Fitting a nanobody to a secretion sorting domain

A binding site built largely from β-strands and their connecting loops poses a mixed chemical problem. Acidic, basic and nonpolar side chains lie close together, and a partner has to cover the greasy ones without cutting off the charged ones from water or from other polar groups. Such was the surface of this target, a secretion system C-terminal sorting domain-containing protein from an unclassified Imperialibacter. The sequence used may represent just one domain of it.

Target sequence: MAPAVTGVGDNLADKVQVYPNPAQSYIEVMLPDNITKASYRLTQISGQVVKYGDMQLNGGKTKITVEDIGPGVYLLDISGVRYTEVFRVIKN

Starting nanobody (VHH): QVQLVESGGGLVQAGGSLRLSCAASGFTDIIDNMAWYRQAPGKEREWVAAIIVIIDPIKYADSVKGRFTISRDNAKNTVYLQMNSLKPEDTAVYYCYVTALNHYWGQGTQVTVSA

Predicted complex (target, then binder):
Amino acid sequence: MAPAVTGVGDNLADKVQVYPNPAQSYIEVMLPDNITKASYRLTQISGQVVKYGDMQLNGGKTKITVEDIGPGVYLLDISGVRYTEVFRVIKN
Amino acid sequence: QVQLVESGGGLVQAGGSLRLSCAASGFTDIIDNMAWYRQAPGKEREWVAAIIVIIDPIKYADSVKGRFTISRDNAKNTVYLQMNSLKPEDTAVYYCYVTALNHYWGQGTQVTVSA
């Protein structure tokens, strides 16, 4: 097996959690304890950025409100100094 | 079964160029993002360049802007990293990283830049 998701900065993607998906009012992002600064960008499939900001982490978590955006498929781009991650998020 | 196969690494003198390739196969879902990371001995892995496939914004780490170019061949699910003006500090194992339903890493290809 398998392409160990291990051994690669301890697979940062495995340590970042994004829920719920599908989302209705918010997306919660949970980052590993050693990440203290991050930013996000929420982009429509068309390429339009609809929301972005710095993450205000509380216990490694933050919520991104999405009540103000329409239903659809979005890409959530989470970026820090040495990493970038992209998650597909469905807004109902 | 998903596979990522990197190629194109090697030894090159400072100021030189290399072109890395990563062929992605076995995906049953749409690929969302293709990226390159690198890890030098004794250092943490860091991202280098990424293409977010559906919306096509390209991003680069500050340390490589103007020198590296990421591109892809949509028909082949292959991502490339053209590395120009290489410096000794670019010496690292370079990893292909692909996100779809799950997130996948390649095995890595060594790039060594001599002074």

All structures and binding outcomes described here came from computational prediction, and none was measured. Residues were numbered sequentially along each chain, without an antibody numbering scheme. Each design made one replacement in the baseline, meaning the best nanobody so far, and was compared with it. The first baseline could not be placed on the target with confidence, so none of its contacts could be trusted.

Design 1. Y97Q exchanged an aromatic residue in the nanobody's CDR3 for a smaller amide. The tyrosine had no reliably known partner on the target. Predicted binding was weaker, and the baseline stayed. The variant's position was also uncertain, so no lost contact could be named, although glutamine plainly offered less flat surface than the ring.

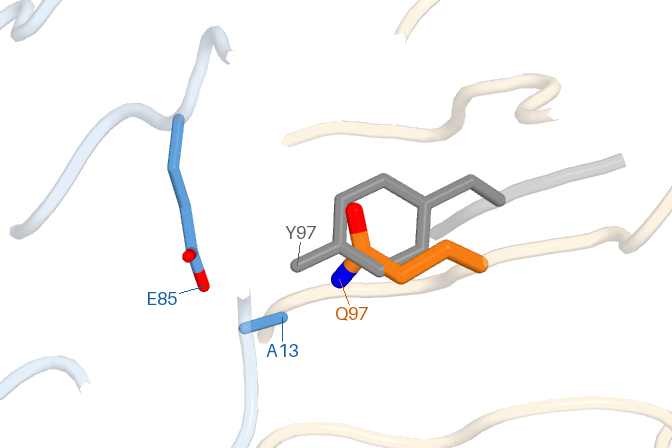
Y97Q beside target A13 and E85, with the old side chain in gray, the new one in orange and the target's residues in blue. Here and below, any dashes link polar atoms that lie close in one sampled model; a bond that most other predictions lack is treated as absent in the text.

Design 2. I30E put a negative charge in CDR1, in place of an isoleucine whose contacts were unknown. Computed binding went down, and the replacement was dropped. No dependable arrangement of the two proteins emerged. Glutamate is much harder to remove from water than isoleucine, but nothing showed whether that mattered here.

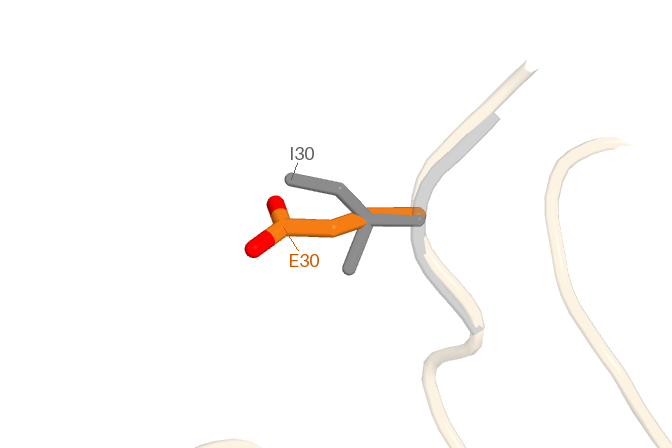
I30E, with the old binder laid onto the new pose and no target residue near enough to draw.

Design 3. N33D converted a CDR1 amide, also without an established partner, into an acid of nearly the same shape. The change was predicted to destabilize the complex and was not kept. The binding mode remained unresolved. Because size hardly changed, the added charge or the loss of a hydrogen-bond donor was the more plausible cause.

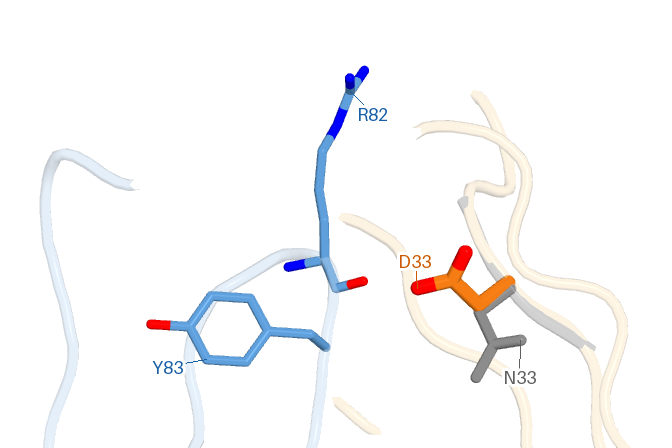
N33D with target R82 and Y83, the old binder laid onto the new pose.

Design 4. A50W placed the largest side chain where CDR2 had only a methyl group, with no known target contact. This was predicted to diminish binding, so alanine stayed. The model again failed to settle on a placement. Crowding by the indole ring was possible but could not be confirmed.

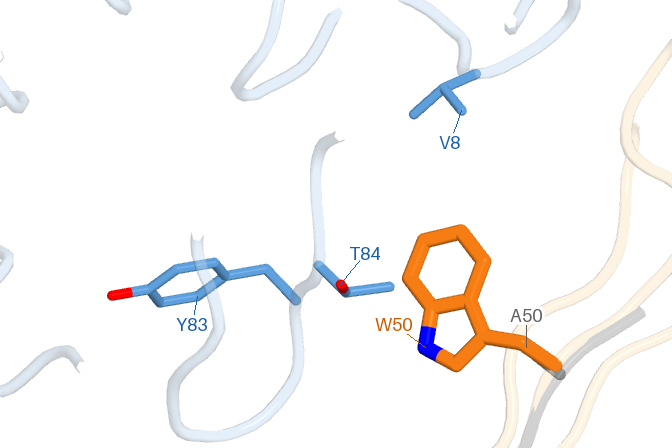
A50W with target V8, Y83 and T84, the old binder laid onto the new pose.

Design 5. A50I enlarged the same unplaced alanine more modestly, to a branched aliphatic residue. Predicted binding was weaker than for the baseline, which was retained. There were no trustworthy contacts to inspect. Taken with the tryptophan result, this suggested that position 50 had little room for bulk, perhaps within the nanobody itself.

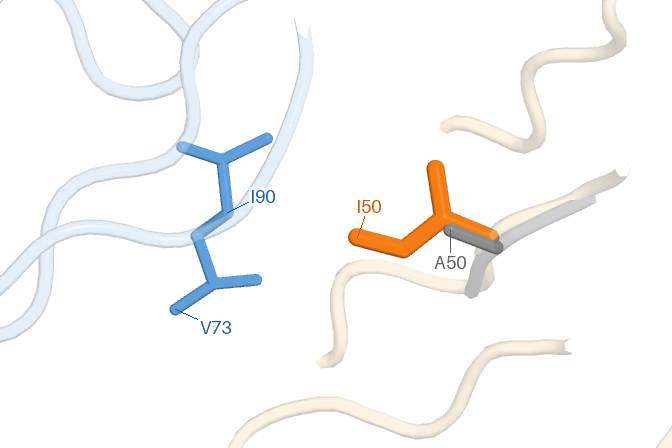
A50I with target V73 and I90, the old binder laid onto the new pose.

Design 6. I55K introduced a flexible, positively charged side chain into a hydrophobic stretch of CDR2. What the isoleucine touched could not yet be said. Computed binding fell, and the lysine was discarded. With the complex still poorly defined, the result only hinted that this part of the loop was better left nonpolar.

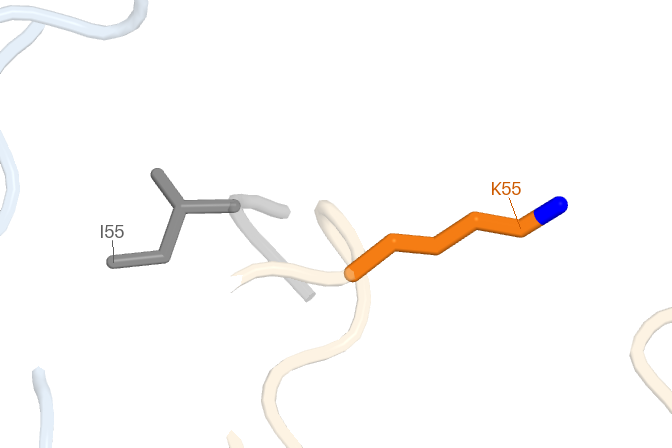
I55K, with the old binder laid onto the new pose and no target residue close enough to appear.

Design 7. T99H exchanged a small CDR3 hydroxyl residue, whose partners were undetermined, for an imidazole ring. The replacement was predicted to destabilize the complex, and threonine remained. The variant found no convincing position on the target, leaving the loss without a structural explanation.

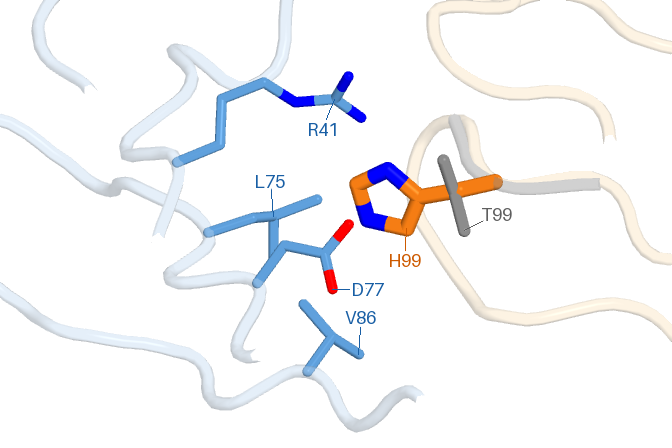
T99H with target R41, L75, D77 and V86, the old binder laid onto the new pose.

Design 8. I54L moved the branch point of a CDR2 side chain that had no assigned contacts. Computed binding was essentially unchanged, so the baseline kept its isoleucine. The placement stayed doubtful. The two isomers have similar volume and hydrophobicity, which probably made them hard to tell apart.

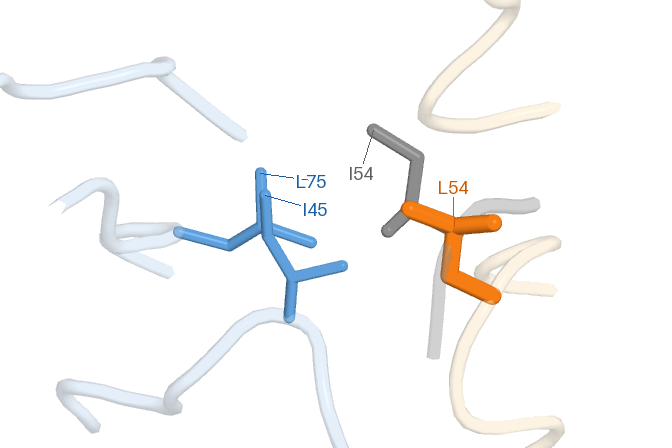
I54L shown with target I45 and L75.

Design 9. D29Y replaced a CDR1 acid, likewise without a known partner, with a large neutral ring. Predicted binding became weaker, and the design was set aside. The added aromatic surface did not yield a well-defined complex, and the effects of losing charge and gaining bulk could not be separated.

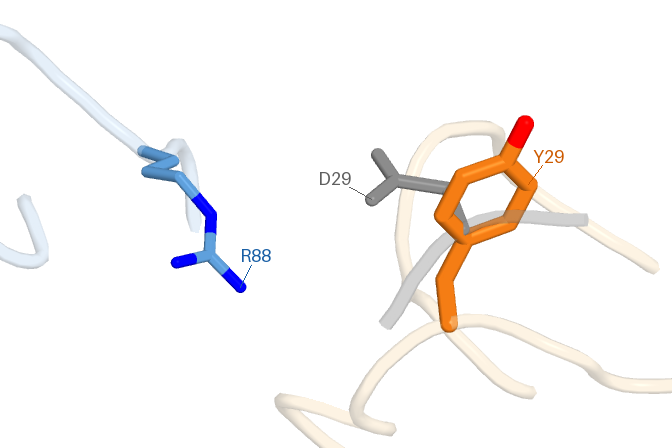
D29Y shown with target R88.

Design 10. I52F kept a CDR2 position hydrophobic while making it larger and flatter. The isoleucine's neighbors on the target were uncertain. Phenylalanine was predicted to diminish binding and was not adopted. No reliable contacts appeared, so a poor fit of the rigid ring was only a guess.

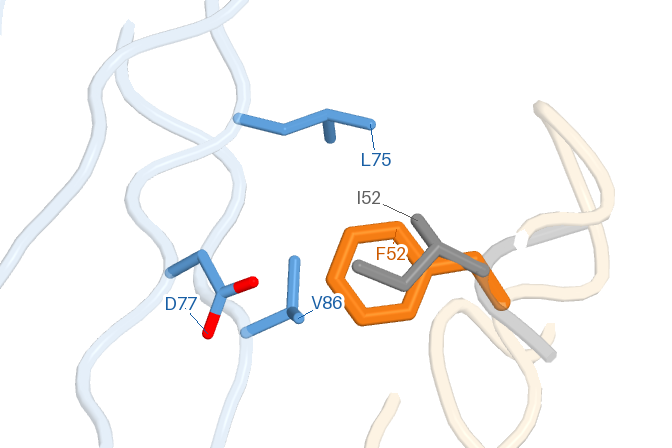
I52F shown with target L75, D77 and V86.

Design 11. N33L returned to the CDR1 asparagine, still without a defined contact, and made it nonpolar at similar size. Predicted binding was stronger, and this design became the baseline. The nanobody now took up a credible position, with L33 resting against target E85 and V86. Leucine could plausibly cover the valine and the aliphatic stem of the glutamate at little cost in lost hydration. That reading also fitted the earlier result with aspartate, which would have brought a negative charge beside E85.

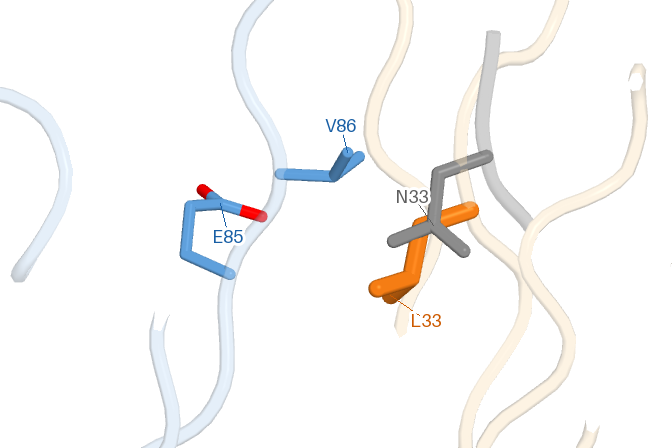
N33L shown with target E85 and V86.

Design 12. Y97T shortened the CDR3 tyrosine while keeping a hydroxyl group. In the new baseline, Y97 formed a hydrogen bond with target E85. Computed binding went down sharply, and tyrosine was retained. The variant could no longer be positioned with confidence. Threonine holds its hydroxyl close to the backbone, so it probably could not span the distance to E85.

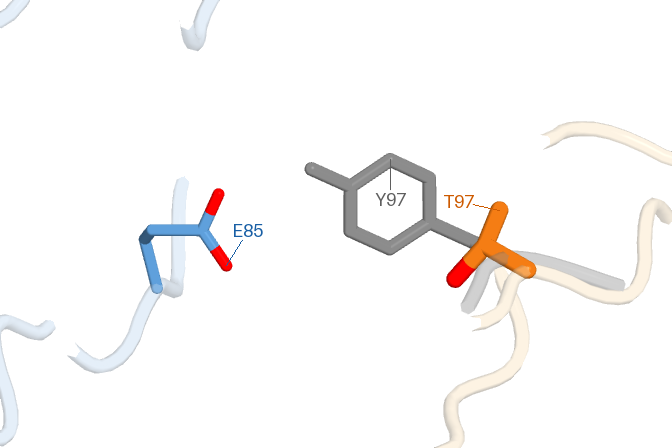
Y97T with target E85, the variant laid onto the earlier design's pose.

Design 13. Y97D put a short acid in place of the same hydrogen-bonding partner of target E85. This was predicted to destabilize the complex severely, and the baseline stood. Once more the defined binding mode disappeared. Aspartate could not donate the hydrogen bond and may have repelled E85. Since neutral glutamine and threonine had also fared worse than tyrosine, the shared problem was probably loss of the ring and the reach it gave the hydroxyl.

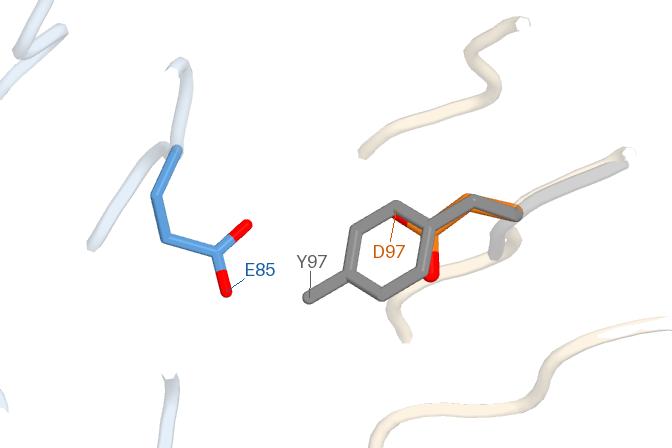
Y97D with target E85, the variant laid onto the earlier design's pose.

Design 14. T99K lengthened a CDR3 residue and gave it a positive charge. The threonine had lain against target E85 and hydrogen-bonded to it. The replacement was predicted to boost binding and joined N33L in the baseline. K99 still leaned on E85, but its hydrogen bond now went to the backbone of target V86. Elsewhere, nanobody I54 gained contact with target L75. A long, flexible cation probably suited the acidic neighborhood while reaching the backbone, although no salt bridge was seen. The shorter, mostly neutral histidine tried on the starting design had offered neither that reach nor a full charge.

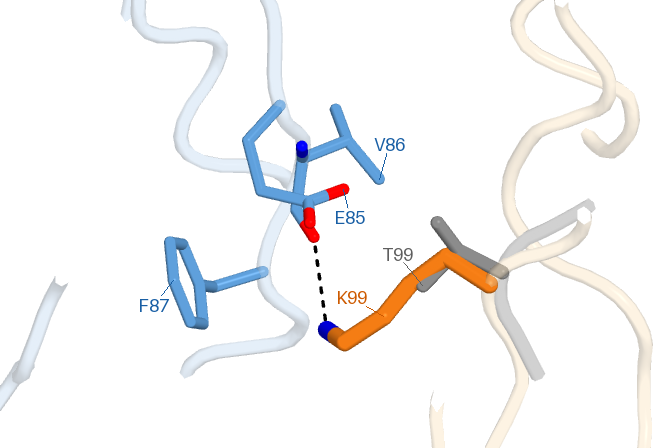
T99K shown with target E85, V86 and F87.

Design 15. H103R altered a CDR3 histidine that touched target D14, in a short helix, and formed a hydrogen bond with it. Predicted binding stayed about the same, so histidine was kept. R103 hydrogen-bonded to the backbone of target A13, D14 and V16, lay against A13 and D14, and made a salt bridge with E85. Nanobody K99 also gained contact with target F87, while nanobody I52 lost contact with target V86. The new polar bonds may have done little more than repay the cost of desolvating and ordering an arginine.

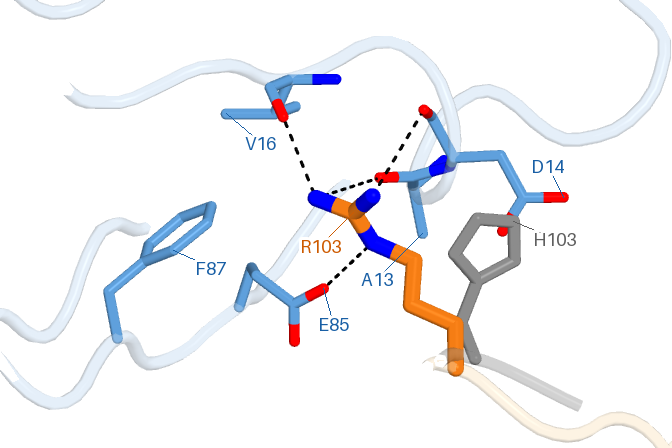
H103R shown with target A13, D14, V16, E85 and F87.

Design 16. P57R replaced a CDR2 proline that had made no persistent contact with the target. Computed binding went up by a large margin, and the design became the baseline, carrying N33L and T99K with it. The contacts did not explain the gain. R57 sat near target R41, a like charge, and nanobody I55 lost its contact with target T43. Removing proline's backbone constraint may have let the loop settle differently, but no other residue was tried here to separate that effect from the addition of arginine.

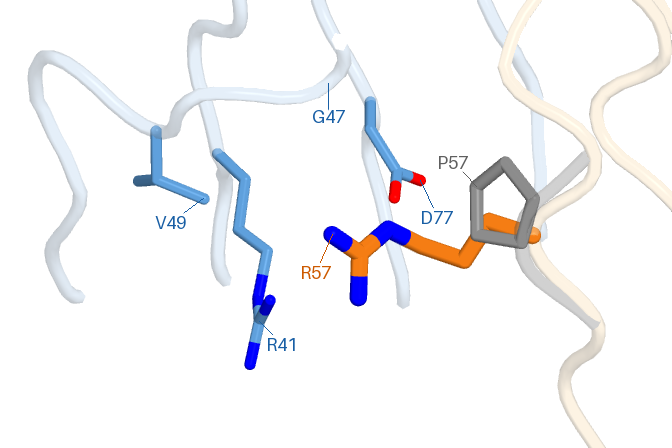
P57R shown with target R41, G47, V49 and D77.

Design 17. H103R was tried again, now on the baseline containing R57, where the histidine still hydrogen-bonded to target D14. Computed binding showed no clear change, and the replacement was not carried forward. The nanobody shifted on the target, and its K59 gained contact with target T84. R103 bonded to the backbone of target A13 and V16, touched D14 and again paired with E85. In two backgrounds, then, a richer polar network had brought no predicted advantage.

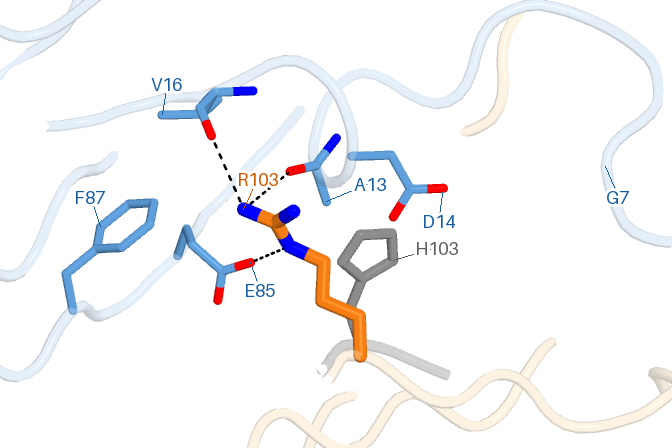
H103R shown with target G7, A13, D14, V16, E85 and F87.

Design 18. D32L made a CDR1 acid nonpolar. The aspartate had rested against target R88 and formed a salt bridge with it. Predicted binding was little affected, and the baseline kept D32. The leucine only grazed target L75, V86 and R88. Nanobody I55 regained contact with target T43, while L33 lost contact with target E85. Either the salt bridge contributed little, as is common for ion pairs exposed to water, or the small rearrangements offset its loss.

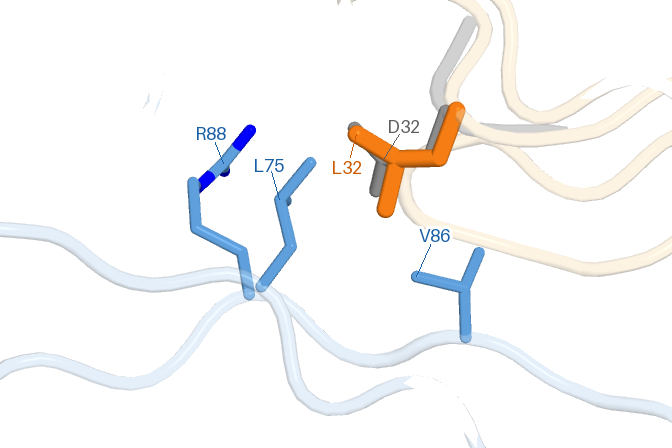
D32L shown with target L75, V86 and R88.

The best nanobody overall was design 16, which combined N33L, T99K and P57R. Its predicted binding was far stronger than that of the starting design, although its modelled interface was only moderately confident.

Final nanobody: QVQLVESGGGLVQAGGSLRLSCAASGFTDIIDLMAWYRQAPGKEREWVAAIIVIIDRIKYADSVKGRFTISRDNAKNTVYLQMNSLKPEDTAVYYCYVKALNHYWGQGTQVTVSA

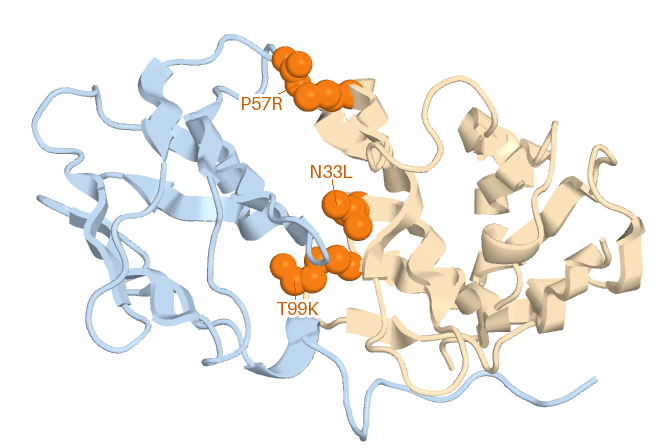
The whole final complex, with the target in pale blue, the binder in pale orange and the side chains that differ from the start as orange spheres.

The predictions favored a binder organized around the target strand bearing E85 and V86. Three nanobody positions converged there: a nonpolar leucine at 33, a tyrosine at 97 whose hydroxyl could reach E85, and a long, positive lysine at 99 that could bond to the V86 backbone. Arginine was strongly favored over proline at 57, for reasons that remained unclear.

Around this center, CDR2 supplied aliphatic contacts, with I52 against target D77, I54 against L75, and I55 against I45, G47 and L75. Nanobody K59 formed a salt bridge with target D77 and hydrogen bonds with S79 and T84. The framework also took part, chiefly through W47 along target G80 to T84 and Y37 at the T84 backbone, but neither these residues nor K59 were varied. Positions 32 and 103 were more tolerant, and a salt bridge from either one brought no net predicted benefit.

Above all, the predictions argued against replacing Y97 with a smaller polar residue. On weaker evidence, from designs without a reliable placement, they also disfavored an acid at 30 or 33, extra bulk at 50, an aromatic ring at 29, 52 or 99, and a positive charge at 55.